# Fitting a helical minibinder to a metallo-beta-lactamase domain protein

Target, a metallo-beta-lactamase domain-containing protein from Eubacteriales: MCRIYTGFMNRMYDIFTAIFVGMNHVNPIDTGKITENLFVIRTGTANFYIYKSKNNMISFDAGFGKNHIINELHSLNIDPGCITHIFLTHSDFDHADGVSLFKNAKVYLSSDEEQMITRRKARMSGFIYNSKVRGKYYLLNDNDVITVGTTKIKAIATPGHTPGSMSYLVNDSILIVGDSFRIINGKVCTIKYYNMDTKKQEESIRKLARLKNVKIACTGHRGYTKKFNEAIRGWK

Starting binder, 74 residues: MFVEEFVKLFDELIKMFKNGEITPEEMKRILKEFLKSFKESTNKNPEAYEKVMIRLQFKVYDKITELEEEEEEE

Modelled complex:
């Protein structure tokens, strides 16, 4: 006899979202098309981003709330089975929960983040740890470049939120930063009590401020901007 | 400790929900009221409140993943 309540698990994720969104500066933007090749996906408590190339569909993070993720992808006519690559900005659950939905994807994360998903480093005091990333994954280092078809993805180490927080520069012009910064009132900032090391995060933001030709910057909890140079000006 | 009390309440509400004794809306309301009580006890200090809420998110997520693993084993 099967006692599995699939509707029950979806309800648990919905309850989580209802009690935590809006109370912790968690304000994902609605699912939509940013450019012909770039999409933002609203999930329970986070945004993640998909870059579509000719033969590849590349996800940057995987979101939170499995039923919600499926519904948002279907609204864009995106089949989870068509995701070929996942680049995780970090391993916090609201960015990595959805990894298991993408059965055909190669999964990448920072070598410095592996300590988090193997519970060798606590996320915060009181024995609070990140969850493991299920399945096979590949490790990236600062300045690694992965070419997926014709798409160039440069991994840029941006520690601070977590030790292995990674930003991704897609085709030299799209910067996906996860939680390495927020954009509030058009300006890049940090919310210090969310970070494992705020001073490192500030150094990482100044590192990103030296990038040239960034046309779009994408964040995990406050959407994206097409005005990166304006937003990052106070960090130069 | 407040985080431990919340997780205990969450566990109790899960049992009641599985037994049909409360609705998802009732569960949300009860949990939100418990959090509101805590928020007021922090003397409306938003930083102290937010630090606890971050810890709660991780603890509640751990509980959800435990339930998911139990479902997968069955």
């Amino acid at each position: 006899m099967c006692r599995i309540y699939t509707g029950f698990m979806n309800r648990m994720y919905d309850i989580f979202t209802a009690i935590f969104v809006g109370m912790n500066h968690v304000n994902p933007i609605d699912t939509g098309k940013i450019t012909e090749n770039l999409f933002v996906i609203r999930t329970g408590t986070a945004n993640f981003y998909i870059y579509k190339s000719k033969n590849n569909m590349i996800s940057f993070d995987a979101g939170f709330g499995k039923n919600h993720i499926i519904n948002e992808l279907h609204s864009l006519n995106i089949d989870p089975g068509c995701i070929t690559h996942i680049f995780l900005t970090h391993s916090d659950f609201d960015h990595a929960d959805g990894v298991s939905l993408f059965k055909n994807a190669k999964v990448y994360l920072s070598s410095d983040e592996e300590q988090m998903i193997t519970r060798r480093k606590a996320r915060m005091s009181g024995f609070i740890y990140n969850s493991k990333v299920r399945g096979k994954y590949y490790l990236l280092n600062d300045n690694d470049v992965i070419t997926v078809g014709t798409t160039k993805i440069k991994a840029i180490a941006t520690p601070g939120h977590t030790p292995g927080s990674m930003s991704y520069l897609v085709n030299d012009s799209i910067l996906i930063v996860g939680d390495s910064f927020r954009i509030i009132n058009g300006k890049v900032c940090t919310i210090k009590y969310y970070n494992m090391d705020t001073k490192k995060q500030e150094e990482s933001i100044r590192k990103l401020a030296r990038l040239k030709n960034v046309k779009i910057a994408c964040t995990g909890h406050r959407g994206y901007t097409k005005k990166f140079n304006e937003a990052i000006r106070g960090w130069k | 400790m407040f985080v431990e009390e919340f997780v205990k309440l969450f566990d109790e509400l899960i049992k009641m929900f599985k037994n049909g004794e409360i609705t998802p809306e009732e569960m949300k309301r009860i949990l939100k009221e418990f959090l509101k009580s805590f928020k007021e006890s922090t003397n409306k200090n938003p930083e102290a409140y937010e630090k606890v809420m971050i810890r709660l998110q991780f603890k509640v997520y751990d509980k959800i993943t435990e339930l998911e693993e139990e479902e997968e084993e069955e």

The site has a helical, largely hydrophobic stretch that includes target F8, M9, M12, Y13, I15, F16, I19 and F20. Loops contribute target F64, F93, R123, M124, I128, Y193 and Y194, and polar partners include target N24, K66, D97 and S125. The binder's first two helices lie against the helical stretch, while its third reaches both that stretch and the loops.

All structures and outcomes here are computed, and none has been tested by experiment. Each candidate is built on the current lead, the best design so far, and compared with it.

## 1. I14→A

Adding I14→A to the binder should make binding tighter. In the first helix, isoleucine rests against target F8 and M12, whereas alanine reaches only F8. Elsewhere, binder F10 now meets target M12, binder E71 meets target F8, and binder E50 forms a hydrogen bond with target N24, although binder K32 leaves target I19. The smaller side chain may let its neighbours settle against the target helix. This candidate becomes the current lead.

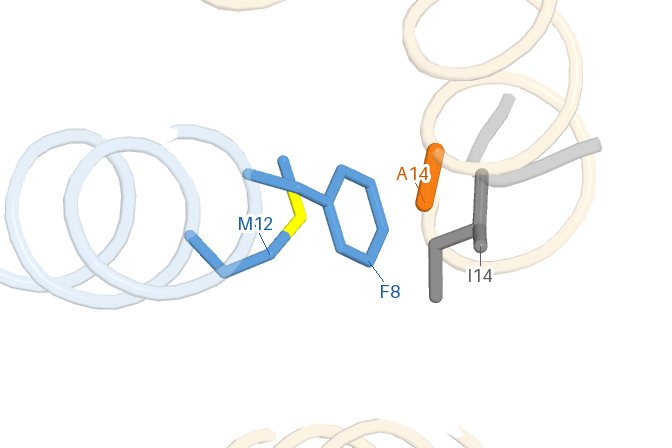
Binder I14→A beside target F8 and M12, with the old side chain gray, the new one orange and target residues blue. The close-ups each come from a single predicted structure, whose polar contacts are dashed; the text follows the consensus of the predictions, so the two can differ.

## 2. E68→P

Checked computationally, E68→P looks like a large downgrade. This third-helix glutamate lies against target M9, donating or accepting a hydrogen bond with target Y13 and forming a salt bridge with target K66. Proline only grazes M9 and makes neither polar interaction. It also lacks the backbone NH that a helix needs, so distortion may compound the loss. The lead keeps E68.

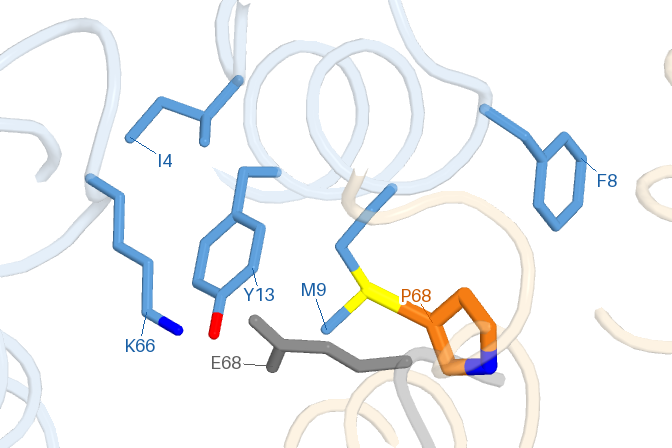
Binder E68→P with target M9, Y13 and K66.

## 3. E71→V

E71→V against the current lead is a tie in predicted binding. Near the end of the third helix, both side chains touch target F8 and M9. A backbone hydrogen bond to target R3 disappears, as does the bond between binder E50 and target N24. Neither seems essential, and a hydrophobic side chain here brings no evident benefit. The lead is unchanged.

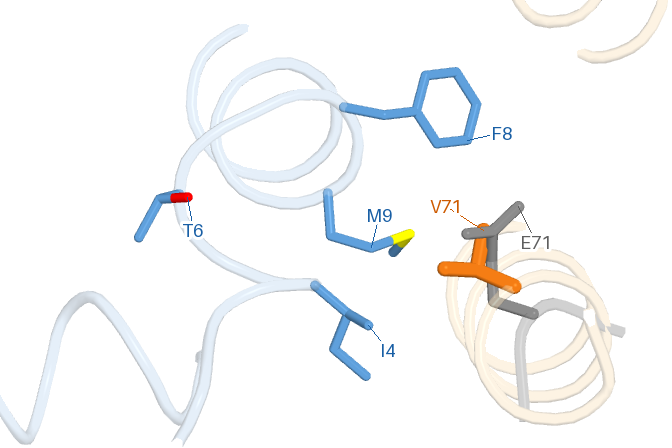
Binder E71→V near target F8 and M9.

## 4. F17→W

F17→W probably binds more loosely than the current lead, according to the model. Tryptophan keeps this first-helix position's contacts with target F8, R11 and M12 and extends to I15. Binder E25 also gains a salt bridge with target R11, but binder L67 loses target F8 and M12. The larger ring may be accommodated at the expense of packing by the third helix. It is not retained.

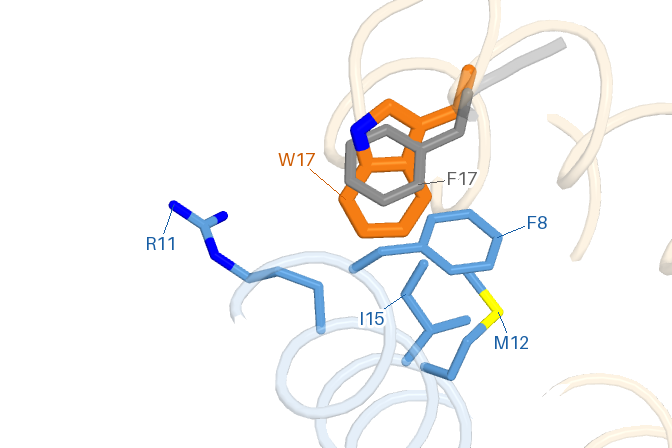
Binder F17→W among target F8, R11, M12 and I15.

## 5. F58→E

The F58→E change seems to hurt predicted binding severely. In the lead, this third-helix phenylalanine sits among target F93, R123, M124 and I128. With glutamate, the binder cannot be placed reliably, so there are no new contacts to interpret. The likely cause is the exchange of a broad nonpolar ring for a charge that is costly to bury, even near an arginine. F58 stays.

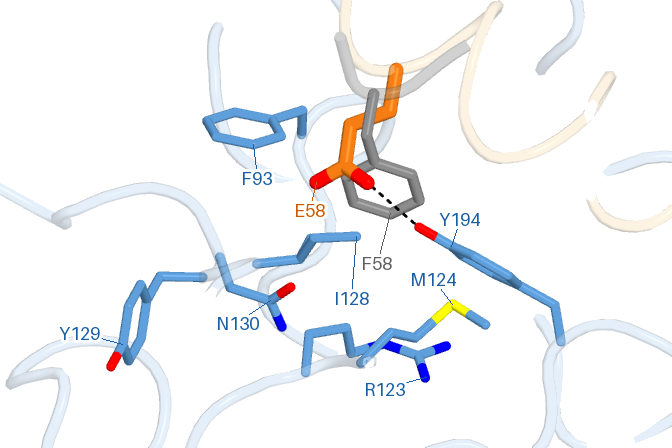
Binder F58→E with target F93, R123, M124 and I128.

## 6. F10→L + E50→Y

Adding F10→L + E50→Y should make binding much weaker. In the first helix, leucine still touches target M12. In the third, tyrosine lies against target N24, Y193 and Y194 but gives up glutamate's hydrogen bond to N24. Binder F17 also loses target M12, and binder R55 loses its hydrogen bonds to target S125. Both ends of the interface are disturbed, and the blame cannot be assigned to one replacement. Neither is kept.

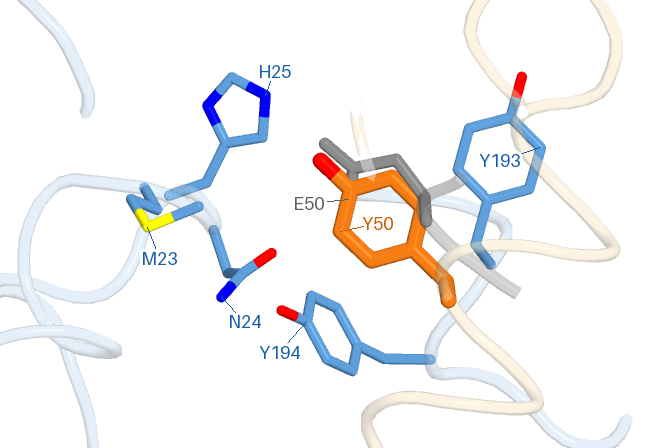
The binder's E50→Y replacement beside target N24, Y193 and Y194.

## 7. L56→G

In the computed comparison, L56→G looks like a major step down. Leucine in the third helix covers target F20, which glycine scarcely reaches. Binder A14 also loses target F8 and binder I54 loses target Y193, while binder E50 switches its hydrogen bond from target N24 to H25. Glycine removes hydrophobic surface and favours helices poorly, and either effect could contribute. The lead keeps L56.

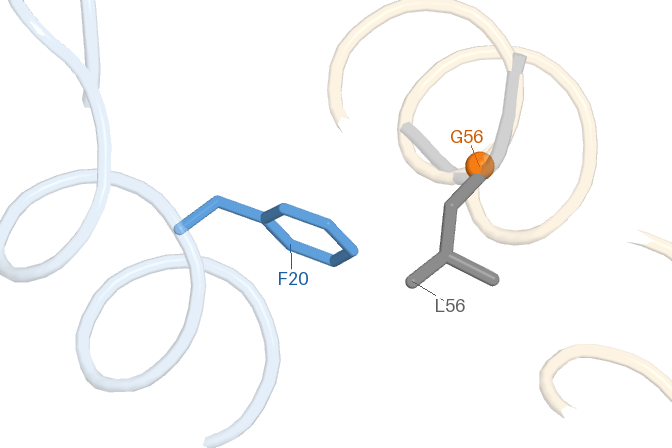
Binder L56→G facing target F20.

## 8. K18→M + E50→S

Between K18→M + E50→S and the current lead, the predicted advantage goes to the lead by a wide margin. Binder K18, in the first helix, normally touches target F8, while binder E50 engages target N24 and Y193. The candidate yields no trustworthy binding arrangement, so contacts cannot show which replacement is responsible. Both are dropped.

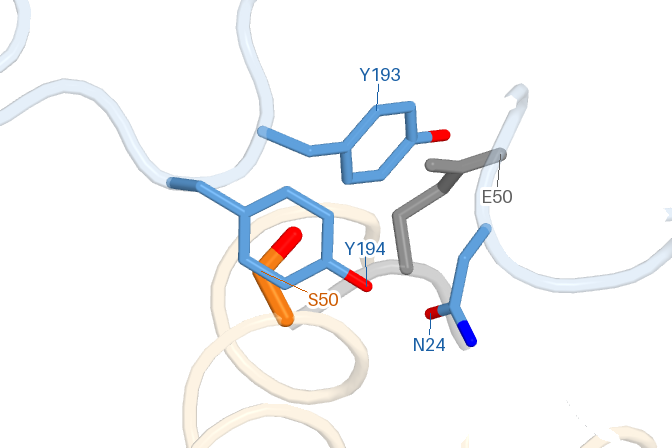
The binder's E50→S replacement with target N24, Y193 and Y194.

## 9. K28→N + L67→V

K28→N + L67→V is flagged by the model as probably far looser than the current lead. In the second helix, asparagine keeps target I15 but loses A18. In the third, valine touches target Y5 and M9, where leucine touched F8, M9 and M12. The binder shifts as a whole, with its F17 leaving target R11 and M12 and its K18 leaving target F8. The shorter side chains may support the original seating less well, though their effects cannot be separated. The lead stands.

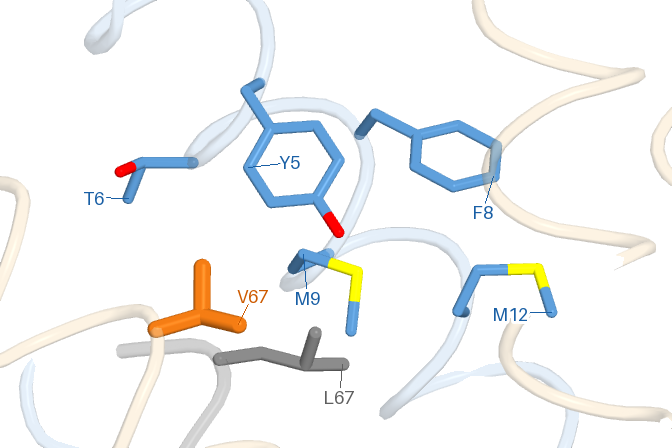
The binder's L67→V replacement near target Y5, F8, M9 and M12.

## 10. I64→L

The I64→L change seems to help predicted binding. Both isomers reach target M12, Y13 and F16 from the third helix. Binder A14 actually loses target F8, and binder L67 loses target F8 and M12, so the contacts do not explain the gain. Leucine branches farther from the backbone and generally suits a helix better, which may improve the fit. L64 joins A14 in the current lead.

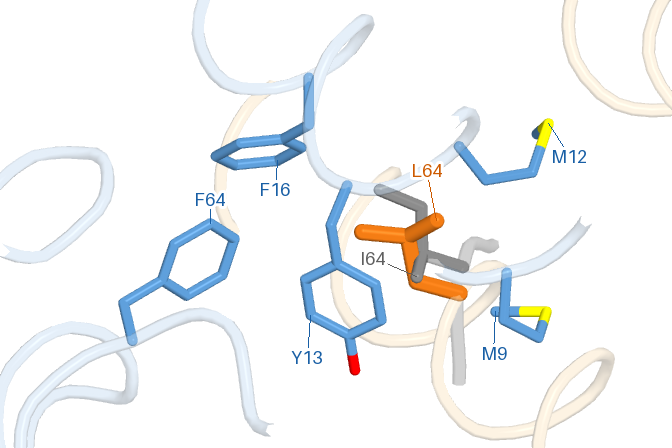
Binder I64→L against target M12, Y13 and F16.

## 11. E50→Q

Adding E50→Q should leave binding about the same. In the present lead, this glutamate touches target Y193 and no longer bonds to target N24. Glutamine keeps Y193 and adds contact with N24. The two side chains are similar in length and shape, so the tie suggests that the negative charge matters little. The lead retains E50.

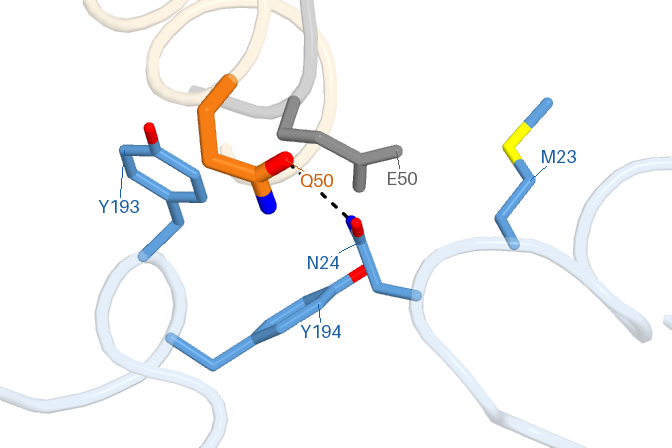
Binder E50→Q beside target N24 and Y193.

## 12. F10→I

On computational checking, F10→I looks like a steep downgrade. Isoleucine touches target F8 and F16 as well as the M12 that phenylalanine contacts. Along the same helix, however, binder A14 and F17 lose target M12, and binder K18 loses target F8. The aromatic ring may help set how this helix lies on the target. That would fit candidate 6, where leucine here also accompanies F17's loss of M12, although a second replacement clouds that case. F10 remains.

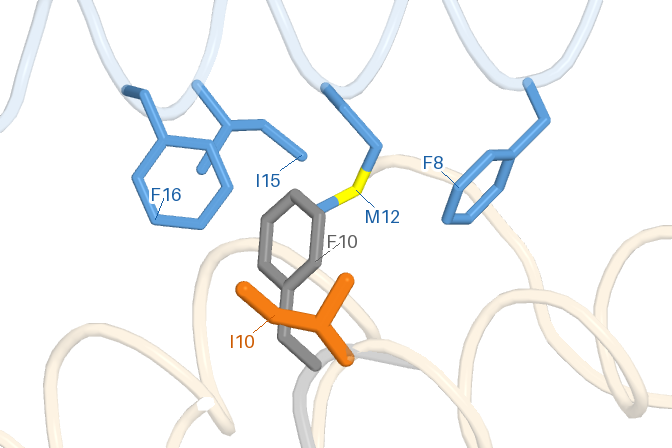
Binder F10→I with target F8, M12 and F16.

## 13. F17→Y + R55→Y

F17→Y + R55→Y versus the current lead comes out even in predicted binding. Binder Y17 preserves the contacts with target F8, R11 and M12. In the third helix, Y55 still lies against target M124 and I128 but lacks arginine's hydrogen bonds to target S125. Binder Q57 gains a hydrogen bond to target N24 and loses target F93. The S125 bonds appear dispensable in this combination, though opposing effects could be cancelling. The pair is not adopted.

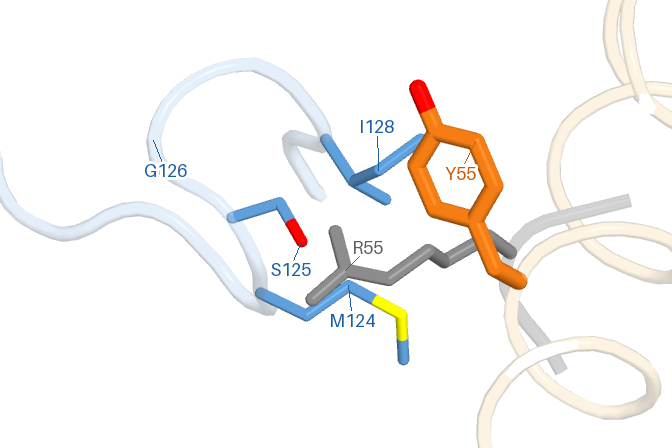
The binder's R55→Y replacement beside target M124, S125 and I128.

## 14. E47→I + Y61→L

The model marks E47→I + Y61→L as probably much looser than the current lead. Both positions are in the third helix. Binder E47 touches target Y193, while binder Y61 fits against target F64, F93 and D97 and hydrogen-bonds to D97. No dependable complex emerges for the candidate. Leucine supplies neither the ring nor the hydroxyl, making it a plausible cause, but the pair does not isolate it. Both replacements are discarded.

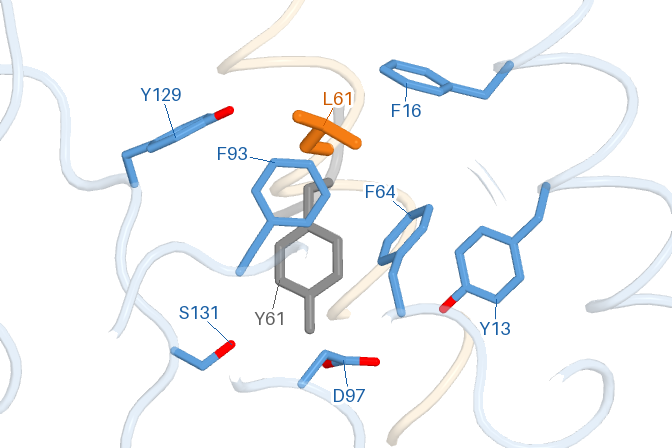
The binder's Y61→L replacement with target F64, F93 and D97.

## 15. F17→L + I54→V

The F17→L + I54→V change appears to help predicted binding. Binder L17 keeps target F8 but gives up R11 and M12. In the third helix, V54 keeps target M124 and Y194 but gives up Y193. Lost contacts alone do not account for an improvement. Smaller hydrophobic side chains may ease crowding, consistent with the poorer result for tryptophan at position 17, but neither replacement can be credited separately. Both enter the current lead.

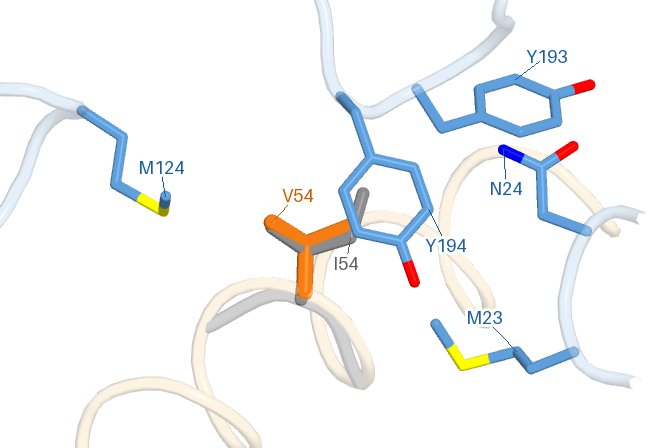
The binder's I54→V replacement near target M124, Y193 and Y194.

## 16. E47→D

Adding E47→D should make no real difference to binding. The shorter acid keeps the contact with target Y193, adds a hydrogen bond to it and forms a salt bridge with target K192. At this end of the interface, competition from water may cancel much of the value of such bonds. The lead keeps E47.

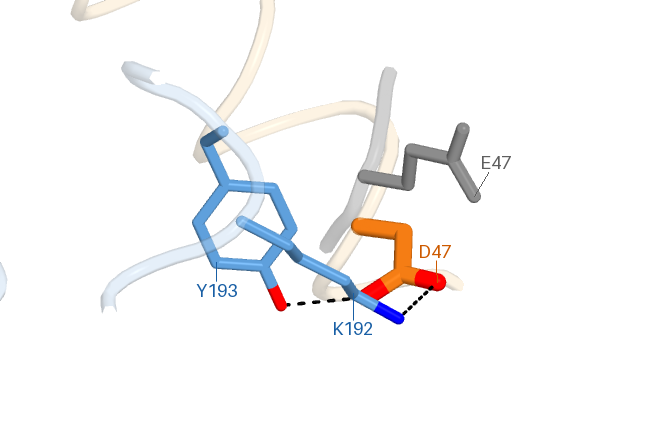
Binder E47→D with target K192 and Y193.

## What this target wants from a binder

The best design overall is candidate 15, carrying I14→A + F17→L + I54→V + I64→L. Its interface is modelled with confidence, and it is predicted to bind far better than the starting design.

Final binder: MFVEEFVKLFDELAKMLKNGEITPEEMKRILKEFLKSFKESTNKNPEAYEKVMVRLQFKVYDKLTELEEEEEEE

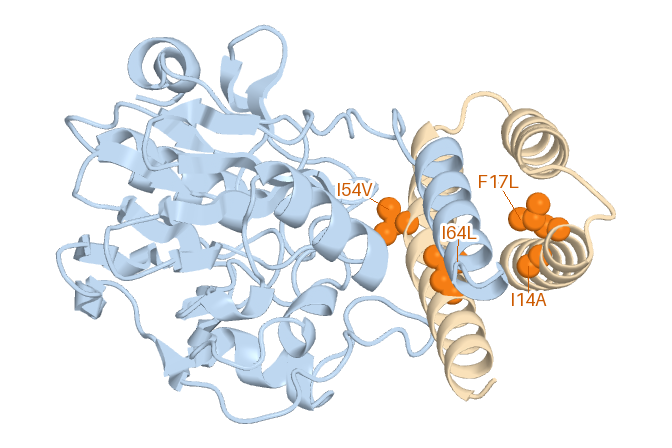
The whole final complex, with the target pale blue, the binder pale orange and side chains that differ from the start shown as orange spheres.

The predictions favor an interface carried largely by the binder's third helix. It needs hydrophobic cover from L56 over target F20, the ring of F58 among target F93, R123, M124 and I128, and leucine in preference to isoleucine at 64, against target M12, Y13 and F16. Binder E68, which bonds to target Y13, is worth preserving. So is binder Y61, with its ring against target F64 and F93 and its hydrogen bond to D97, although that evidence comes from a paired replacement.

In the first helix, the predictions favor phenylalanine at 10 beside a small residue at 14, both facing target M12. Leucine at binder position 17 and valine at 54 are favored as a pair. Binder positions 47, 50 and 71 tolerate aspartate, glutamine and valine respectively, with no computed gain.

The binder replacements to avoid are proline at 68, glycine at 56, an acid at 58, isoleucine at 10 and tryptophan at 17. On this surface, predicted binding seems to depend more on side chains that let the helices sit well together on the target than on added bulk or extra peripheral bonds.